# Reading a nanobody interface, one mutation at a time

The target, from a bacterial 3-hydroxyacyl-CoA dehydrogenase C-terminal domain-containing protein: MFGVADFQDIDRAAKGALRHPMGPFELMDLVGVDVAYLVRMAEYEQTGDEASKPHPVLAAKYATGDYGRKTGKGWYDYSE

The starting nanobody: EVQLVESGGGLVQAGGSLRLSCVASGIPVETSFLAWYRQPPGNERDWVATIALGLTDYADSVKGRFTVSRDNAKNTLYLQMNSLEPEDTATYYCWDLLRDIWGQGTLVTVSS

Backbone model:
């Protein structure tokens, strides 16, 4: 779940307790934070459905410009 | 409210096929990070497949036999299961990775 709680703890729990191959926030950094945000925003703009609106935490991350592996930084740091 | 409801489970002969559905309410399937898990009788839940936007991934034990897909118009996630074996017998669950919401599960029994 998005929230003030650590996304690192959420990823750790998914990998450790549920044996998911990748944490959900690692997965978002792979697909692109910008893609995840913009697809949700586009659906919201088309439908007006509040359930489609990007979560405030995701919107805040999008505003930073750190979109994941492709930018070298997202939820996690991939810089060389 | 947000809900995930699995259906389509049942009894099927080994070598057969079955398609499971996970109908979502209150969240859009198209933009959600979703996974299928299964819990064999007396065992822990095991990861089966994940779909996240344009990315799909599968557990080694099901690659080539199972396919995850979506129908955005019906707000439904599917798991197509082919070449079923008795070891595929389990309760199958869908899971929203970011919201941490599970469905109630649907039982699949594969007879020899």
């Amino acid at each position: 779940m998005f929230g003030v709680a650590d996304f690192q703890d959420i990823d750790r729990a998914a990998k450790g307790a549920l044996r998911h191959p990748m944490g959900p926030f690692e997965l978002m950094d792979l697909v692109g934070v910008d893609v995840a945000y913009l697809v949700r925003m586009a659906e919201y703009e088309q439908t007006g459905d509040e359930a489609s609106k990007p979560h405030p935490v995701l919107a805040a991350k999008y505003a930073t410009g750190d979109y994941g592996r492709k930018t070298g930084k997202g939820w996690y740091d991939y810089s060389e | 409210e947000v809900q995930l409801v699995e259906s389509g489970g049942g009894l099927v002969q080994a070598g057969g096929s079955l398609r499971l559905s996970c109908v979502a309410s209150g969240i859009p399937v198209e933009t959600s990070f979703l996974a299928w898990y299964r819990q064999p009788p007396g065992n822990e839940r095991d990861w089966v497949a994940t779909i996240a936007l344009g990315l799909t991934d599968y557990a080694d034990s099901v690659k080539g036999r199972f396919t995850v897909s979506r129908d955005n118009a019906k707000n439904t996630l599917y798991l197509q299961m082919n070449s079923l074996e008795p070891e595929d017998t389990a309760t199958y669950y869908c899971w929203d990775l970011l919201r941490d919401i599970w469905g109630q599960g649907t039982l699949v029994t594969v007879s020899s």

The site is largely helical and hydrophobic. A target loop carrying Arg19, His20 and Pro21 meets the binder's framework, while the binder's CDR loops cover a nonpolar stretch from Pro24 to Val39, bordered by Arg40 and Glu43. Numbering runs sequentially along each chain, without an antibody scheme.

Every structure and binding outcome here is computed rather than measured. Each trial mutates the best design so far and is compared with it.

## Aspartate 57 to phenylalanine

Judged against the starting design, this CDR2 mutation is predicted to improve binding. The aspartate only grazes target Pro21, whereas the ring lies against target Leu27 and Leu30, partly taking over from binder Leu55. Covering these leucines probably pays better than leaving a charge nearby. Phe57 is carried forward.

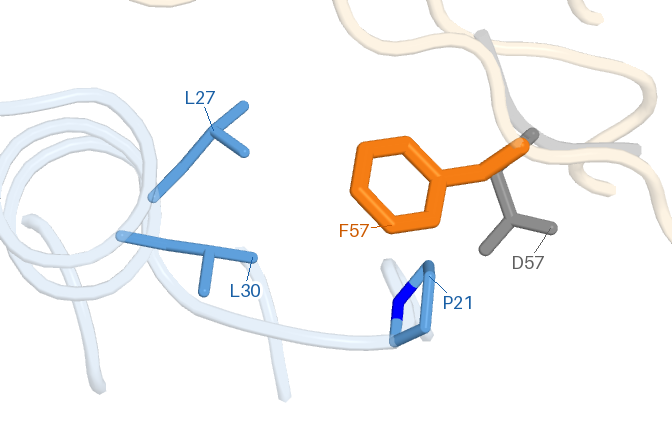
Aspartate 57 (gray) to phenylalanine (orange), with target Pro21, Leu27 and Leu30 in blue. Dashes in these pictures mark polar contacts in a single prediction; the text follows the consensus of the predictions, so the two can differ.

## Leucine 97 to serine

The prediction for this CDR3 variant is a looser binder. Leucine touches target His20 and Pro24, but serine reaches only Pro24. Binder Trp95 picks up contact with His20, apparently without making up the loss. Leu97 stays.

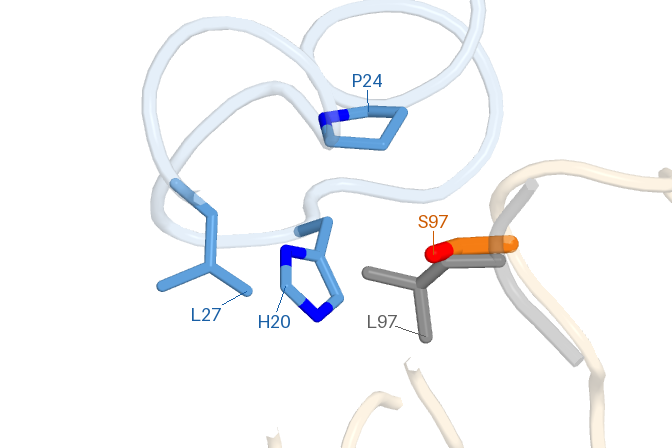
Leucine 97 to serine, with target His20, Pro24 and Leu27.

## Leucine 98 to serine

When it comes to the next CDR3 position, serine makes predicted binding much worse. Leucine nestles among target Phe2, Pro24, Phe25 and Met28. Serine merely brushes target Met1 and Arg40, and binder Leu97 loses Pro24 too. This suggests that Leu98 anchors the loop, and it is retained.

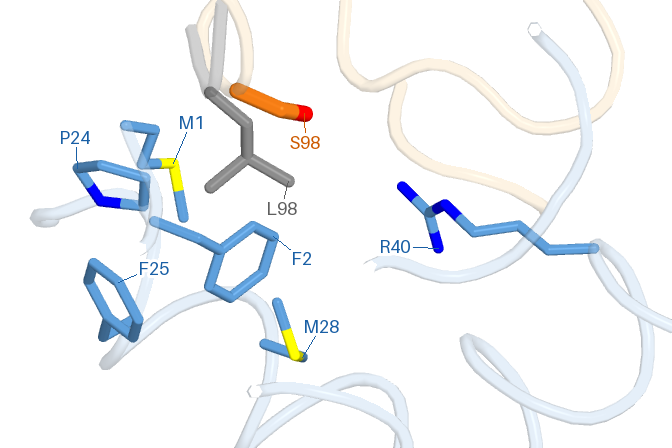
Leucine 98 to serine, with target Phe2, Pro24, Phe25 and Met28 among the residues drawn.

## Leucine 98 to lysine

Lysine here confers greatly diminished binding in the prediction, and is discarded. The variant cannot be placed reliably, so its contacts are unknown. Together with serine, it suggests that this hydrophobic cluster needs nonpolar bulk, which a long, charged side chain cannot replace.

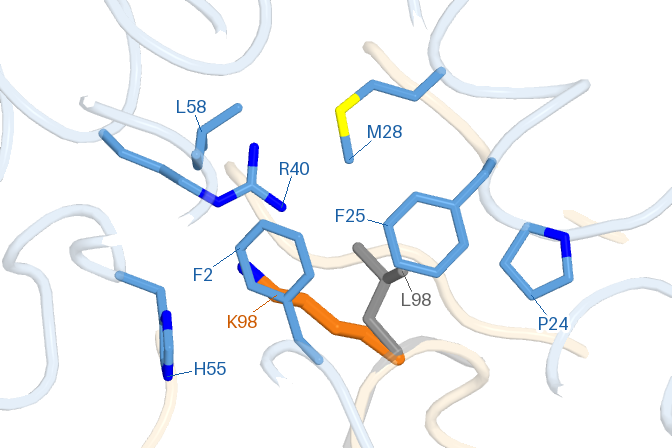
Leucine 98 to lysine, laid onto the earlier design's pose, near target Phe2, Pro24, Phe25 and Met28.

## Phenylalanine 33 to glycine

This CDR1 variant is expected to be far looser. The ring rests on target Leu27 and Met28, and without it no dependable binding arrangement emerges. Glycine probably leaves a cavity and may also make the backbone more flexible. Phe33 remains.

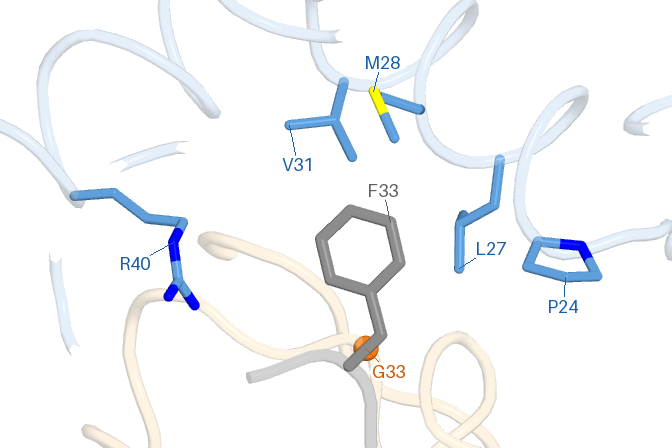
Phenylalanine 33 to glycine, with target Pro24, Leu27, Met28, Val31 and Arg40.

## Leucine 53 to tyrosine

With tyrosine at this CDR2 position, predicted binding gets worse. Both residues contact target Val31, Val35, Ala36 and Val39, so the larger ring gains no partners. Binder Arg99 also comes close to target Arg40. That repulsion, or a poorer fit for tyrosine, could be responsible. Leu53 is kept.

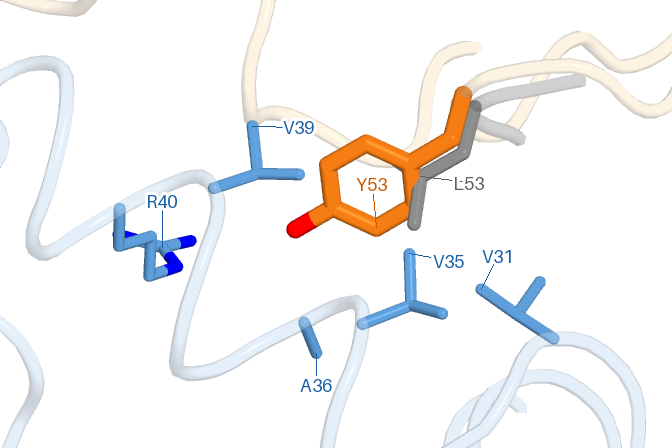
Leucine 53 to tyrosine, with target Val31, Val35, Ala36, Val39 and Arg40.

## Leucine 55 to tryptophan

Against the best design so far, this CDR2 mutation confers essentially no change in predicted binding. Either side chain lies on target Leu30 and Val31. There seems to be room for extra bulk but no reward for it, so leucine stays.

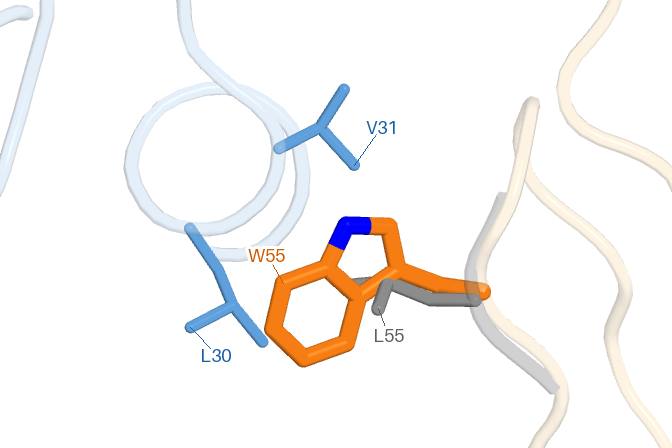
Leucine 55 to tryptophan, with target Leu30 and Val31.

## Aspartate 100 to serine

This CDR3 variant is modelled as roughly on par and is not adopted. Aspartate scarcely reaches target Met1, and serine has no lasting partner, suggesting that the charge contributes little. Elsewhere, binder Phe57 trades target Leu30 for His20 and Pro21.

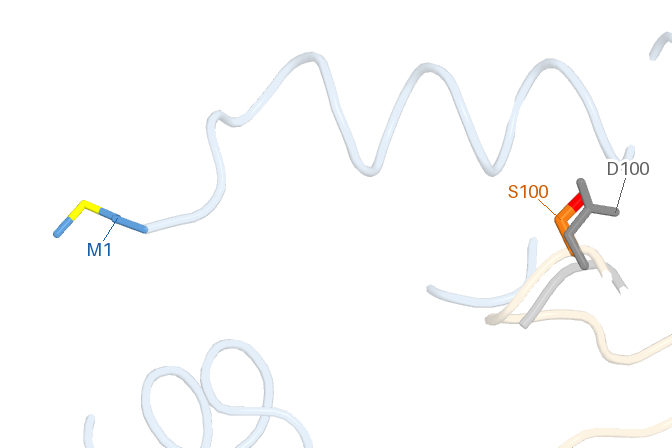
Aspartate 100 to serine, with target Met1.

## Aspartate 100 to tryptophan

As for tryptophan at the same position, predicted binding gets better. The indole spreads over target Ile10, Ala13, Ala14 and Leu18, a nonpolar patch that aspartate does not reach. Binder Phe57 shifts just as it does in the serine trial, so the new hydrophobic burial is the likelier cause. Trp100 is carried forward.

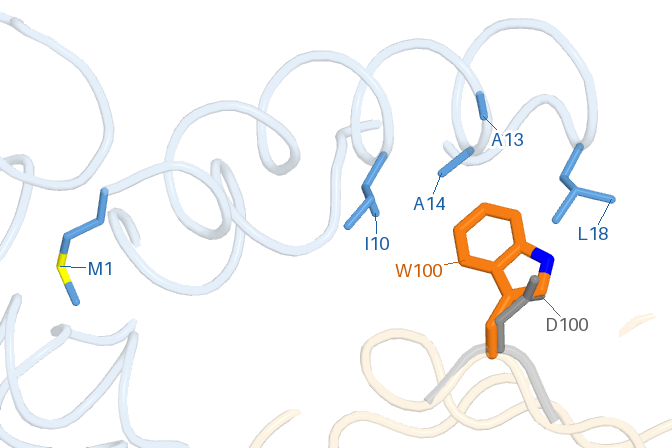
Aspartate 100 to tryptophan, with target Met1, Ile10, Ala13, Ala14 and Leu18.

## Tryptophan 100 to isoleucine

Judged against the tryptophan design, isoleucine is predicted to diminish binding. It makes no sustained contact with the target, giving up the patch from Ile10 to Leu18. Being hydrophobic is apparently insufficient when the side chain is too short to reach. Trp100 stays.

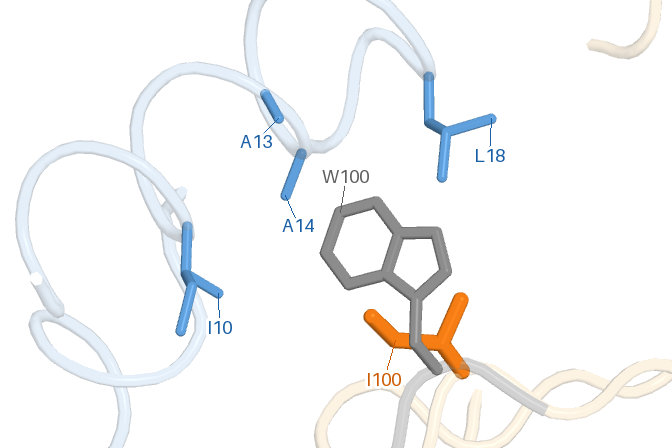
Tryptophan 100 to isoleucine, with target Ile10, Ala13, Ala14 and Leu18.

## Proline 28 to asparagine

The expected outcome for this CDR1 variant is about equal binding. Proline touches target Ser52, while asparagine touches target Glu43 instead. One contact at the polar rim seems as useful as the other, and proline is retained.

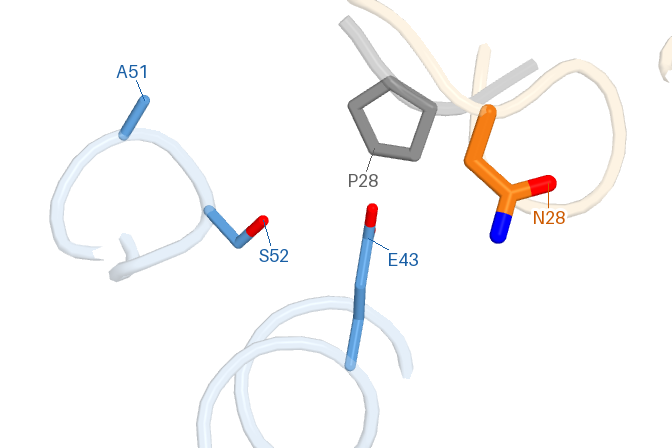
Proline 28 to asparagine, with target Glu43, Ala51 and Ser52.

## Threonine 31 to leucine

With leucine here in CDR1, predicted binding stays about where it was. Both residues contact target Val39 and Arg40 and hydrogen-bond to Arg40 through the backbone. Leucine also reaches target Glu43 and Ser52, but such polar partners probably offer it little. Thr31 remains.

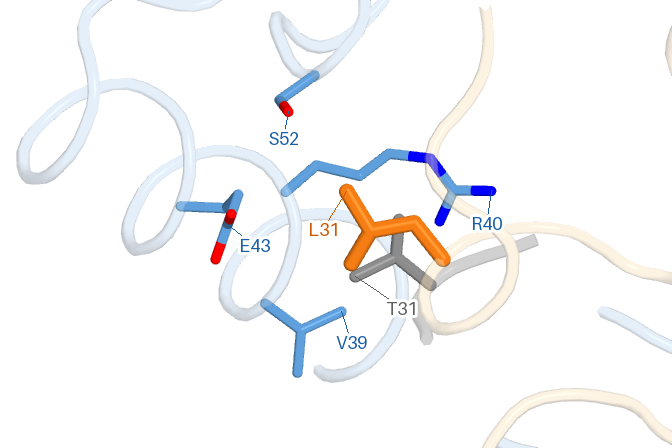
Threonine 31 to leucine, with target Val39, Arg40, Glu43 and Ser52.

## Alanine 52 to valine

This CDR2 mutation confers much weaker predicted binding. Valine keeps alanine's contact with target Leu27 and adds Val31. However, binder Phe33 loses Val31, and binder Phe57 loses target His20 and Pro21. The branched side chain probably crowds a tight space and displaces its neighbours. Ala52 is kept.

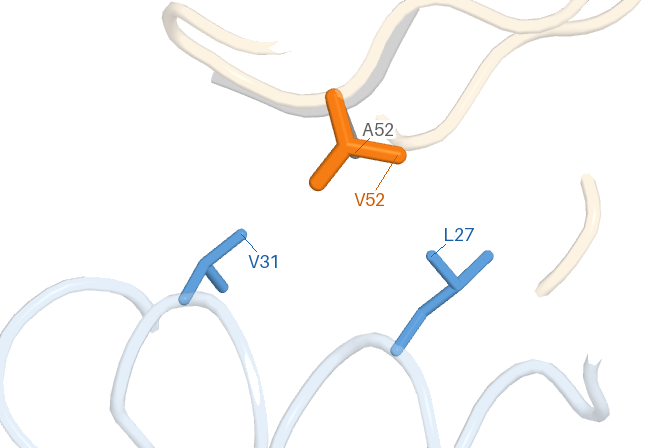
Alanine 52 to valine, with target Leu27 and Val31.

## Glutamate 30 to arginine

The prediction for this CDR1 variant is a tighter binder. The original glutamate sits near target Glu43, pairing two negative charges, whereas arginine forms a salt bridge with it. Removing repulsion and adding attraction may both contribute. Arg30 is carried forward.

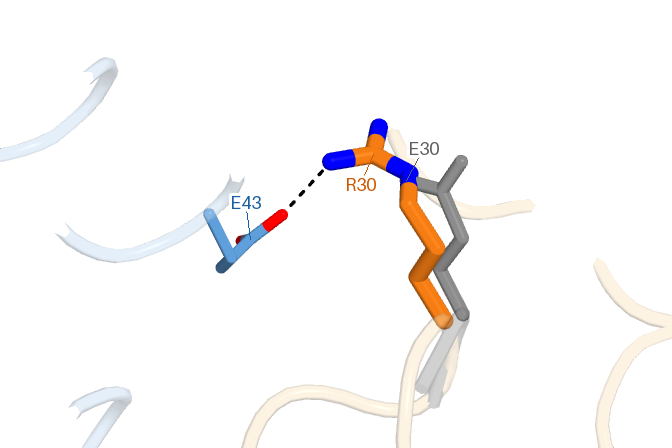
Glutamate 30 to arginine, with target Glu43.

## Tryptophan 100 to methionine

Back in CDR3, methionine makes predicted binding worse. Tryptophan covers target Met1, Ile10, Ala13, Ala14 and Leu18, while methionine just skims Ile10. Like isoleucine, it seems to lack the reach and breadth of the indole. Trp100 is retained.

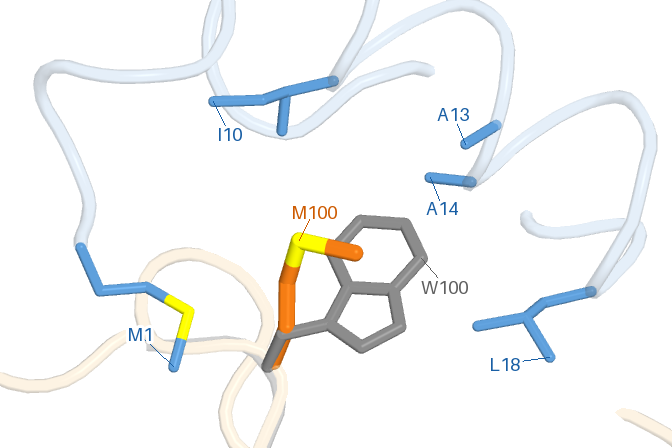
Tryptophan 100 to methionine, with target Met1, Ile10, Ala13, Ala14 and Leu18.

## Threonine 50 to aspartate

Relative to the best design so far, this CDR2 mutation diminishes computed binding. Aspartate preserves the hydrogen bond to target His20 but loses threonine's snug fit against it. Nearby contacts rearrange, with binder Tyr37 and Trp95 gaining interactions with His20 as Phe57 leaves it. Burying a charge may cost more than those gains repay. Thr50 stays.

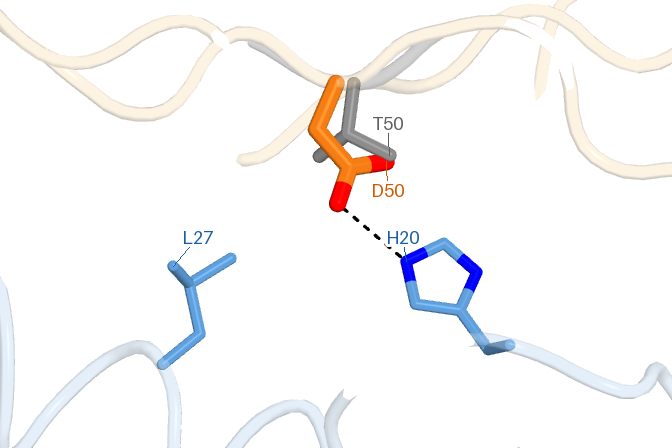
Threonine 50 to aspartate, with target His20 and Leu27.

## Phenylalanine 33 to tryptophan

This CDR1 variant is predicted to be looser. Tryptophan keeps target Leu27 and Met28 and adds Val31, and binder Thr31 gains a hydrogen bond to target Glu43. Yet binder Leu98 loses target Pro24 and Phe25, and binder Leu53 loses target Ala36. The larger ring may push these neighbours out of place. With glycine also faring badly, phenylalanine appears well sized and remains.

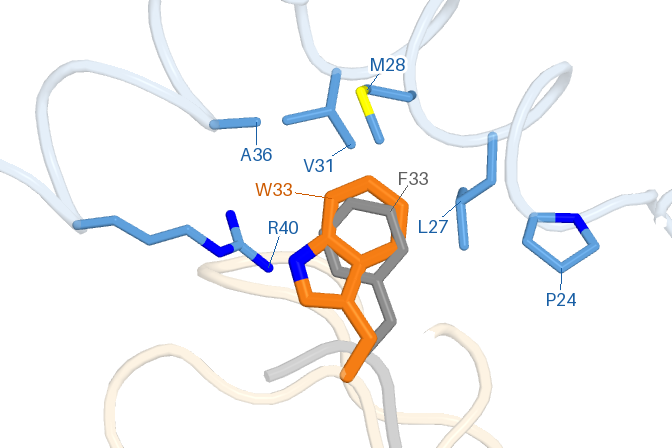
Phenylalanine 33 to tryptophan, with target Pro24, Leu27, Met28, Val31, Ala36 and Arg40.

## The overall best design

The best design combines aspartate 57 to phenylalanine, aspartate 100 to tryptophan and glutamate 30 to arginine. It is predicted to bind far better than the start, with a confidently modelled interface.

Its sequence: EVQLVESGGGLVQAGGSLRLSCVASGIPVRTSFLAWYRQPPGNERDWVATIALGLTFYADSVKGRFTVSRDNAKNTLYLQMNSLEPEDTATYYCWDLLRWIWGQGTLVTVSS

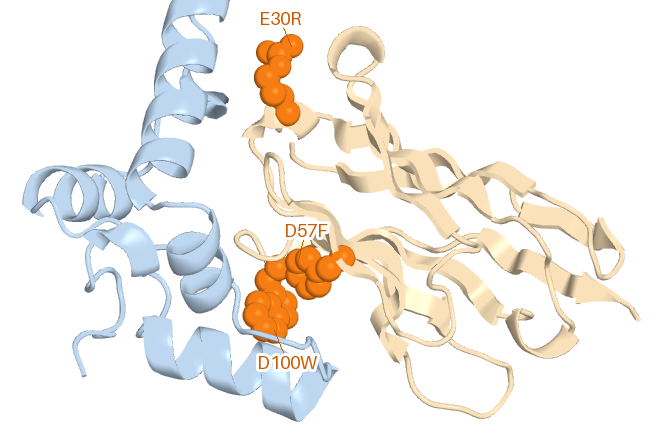
The final complex, with the target pale blue, the binder pale orange and the side chains that differ from the start as orange spheres.

## What this target wants from a binder

The predictions favor a closely fitted hydrophobic core: binder Leu98 in the cluster around target Phe25, and binder Phe33 over target Leu27 and Met28, flanked by Leu53, Leu97 and a small Ala52. They also favor aromatic rings that cover additional surface, with Phe57 beside target Leu27 and Trp100 on the patch from Ile10 to Leu18.

Among polar positions, they favor positive Arg30 opposite target Glu43 and neutral Thr50 against target His20. The framework's salt bridges from Glu44 and Asp46 to target Arg19 appear in both the starting and final models, but are untested. Binder positions 28, 31 and 55 tolerate the substitutions tried.

The changes to avoid, on these predictions, are shrinking binder residues 33, 97, 98 or 100, putting lysine at 98 or aspartate at 50, and adding bulk at 33, 52 or 53. Larger side chains seem to help when they reach a suitable new partner without crowding out the contacts already there.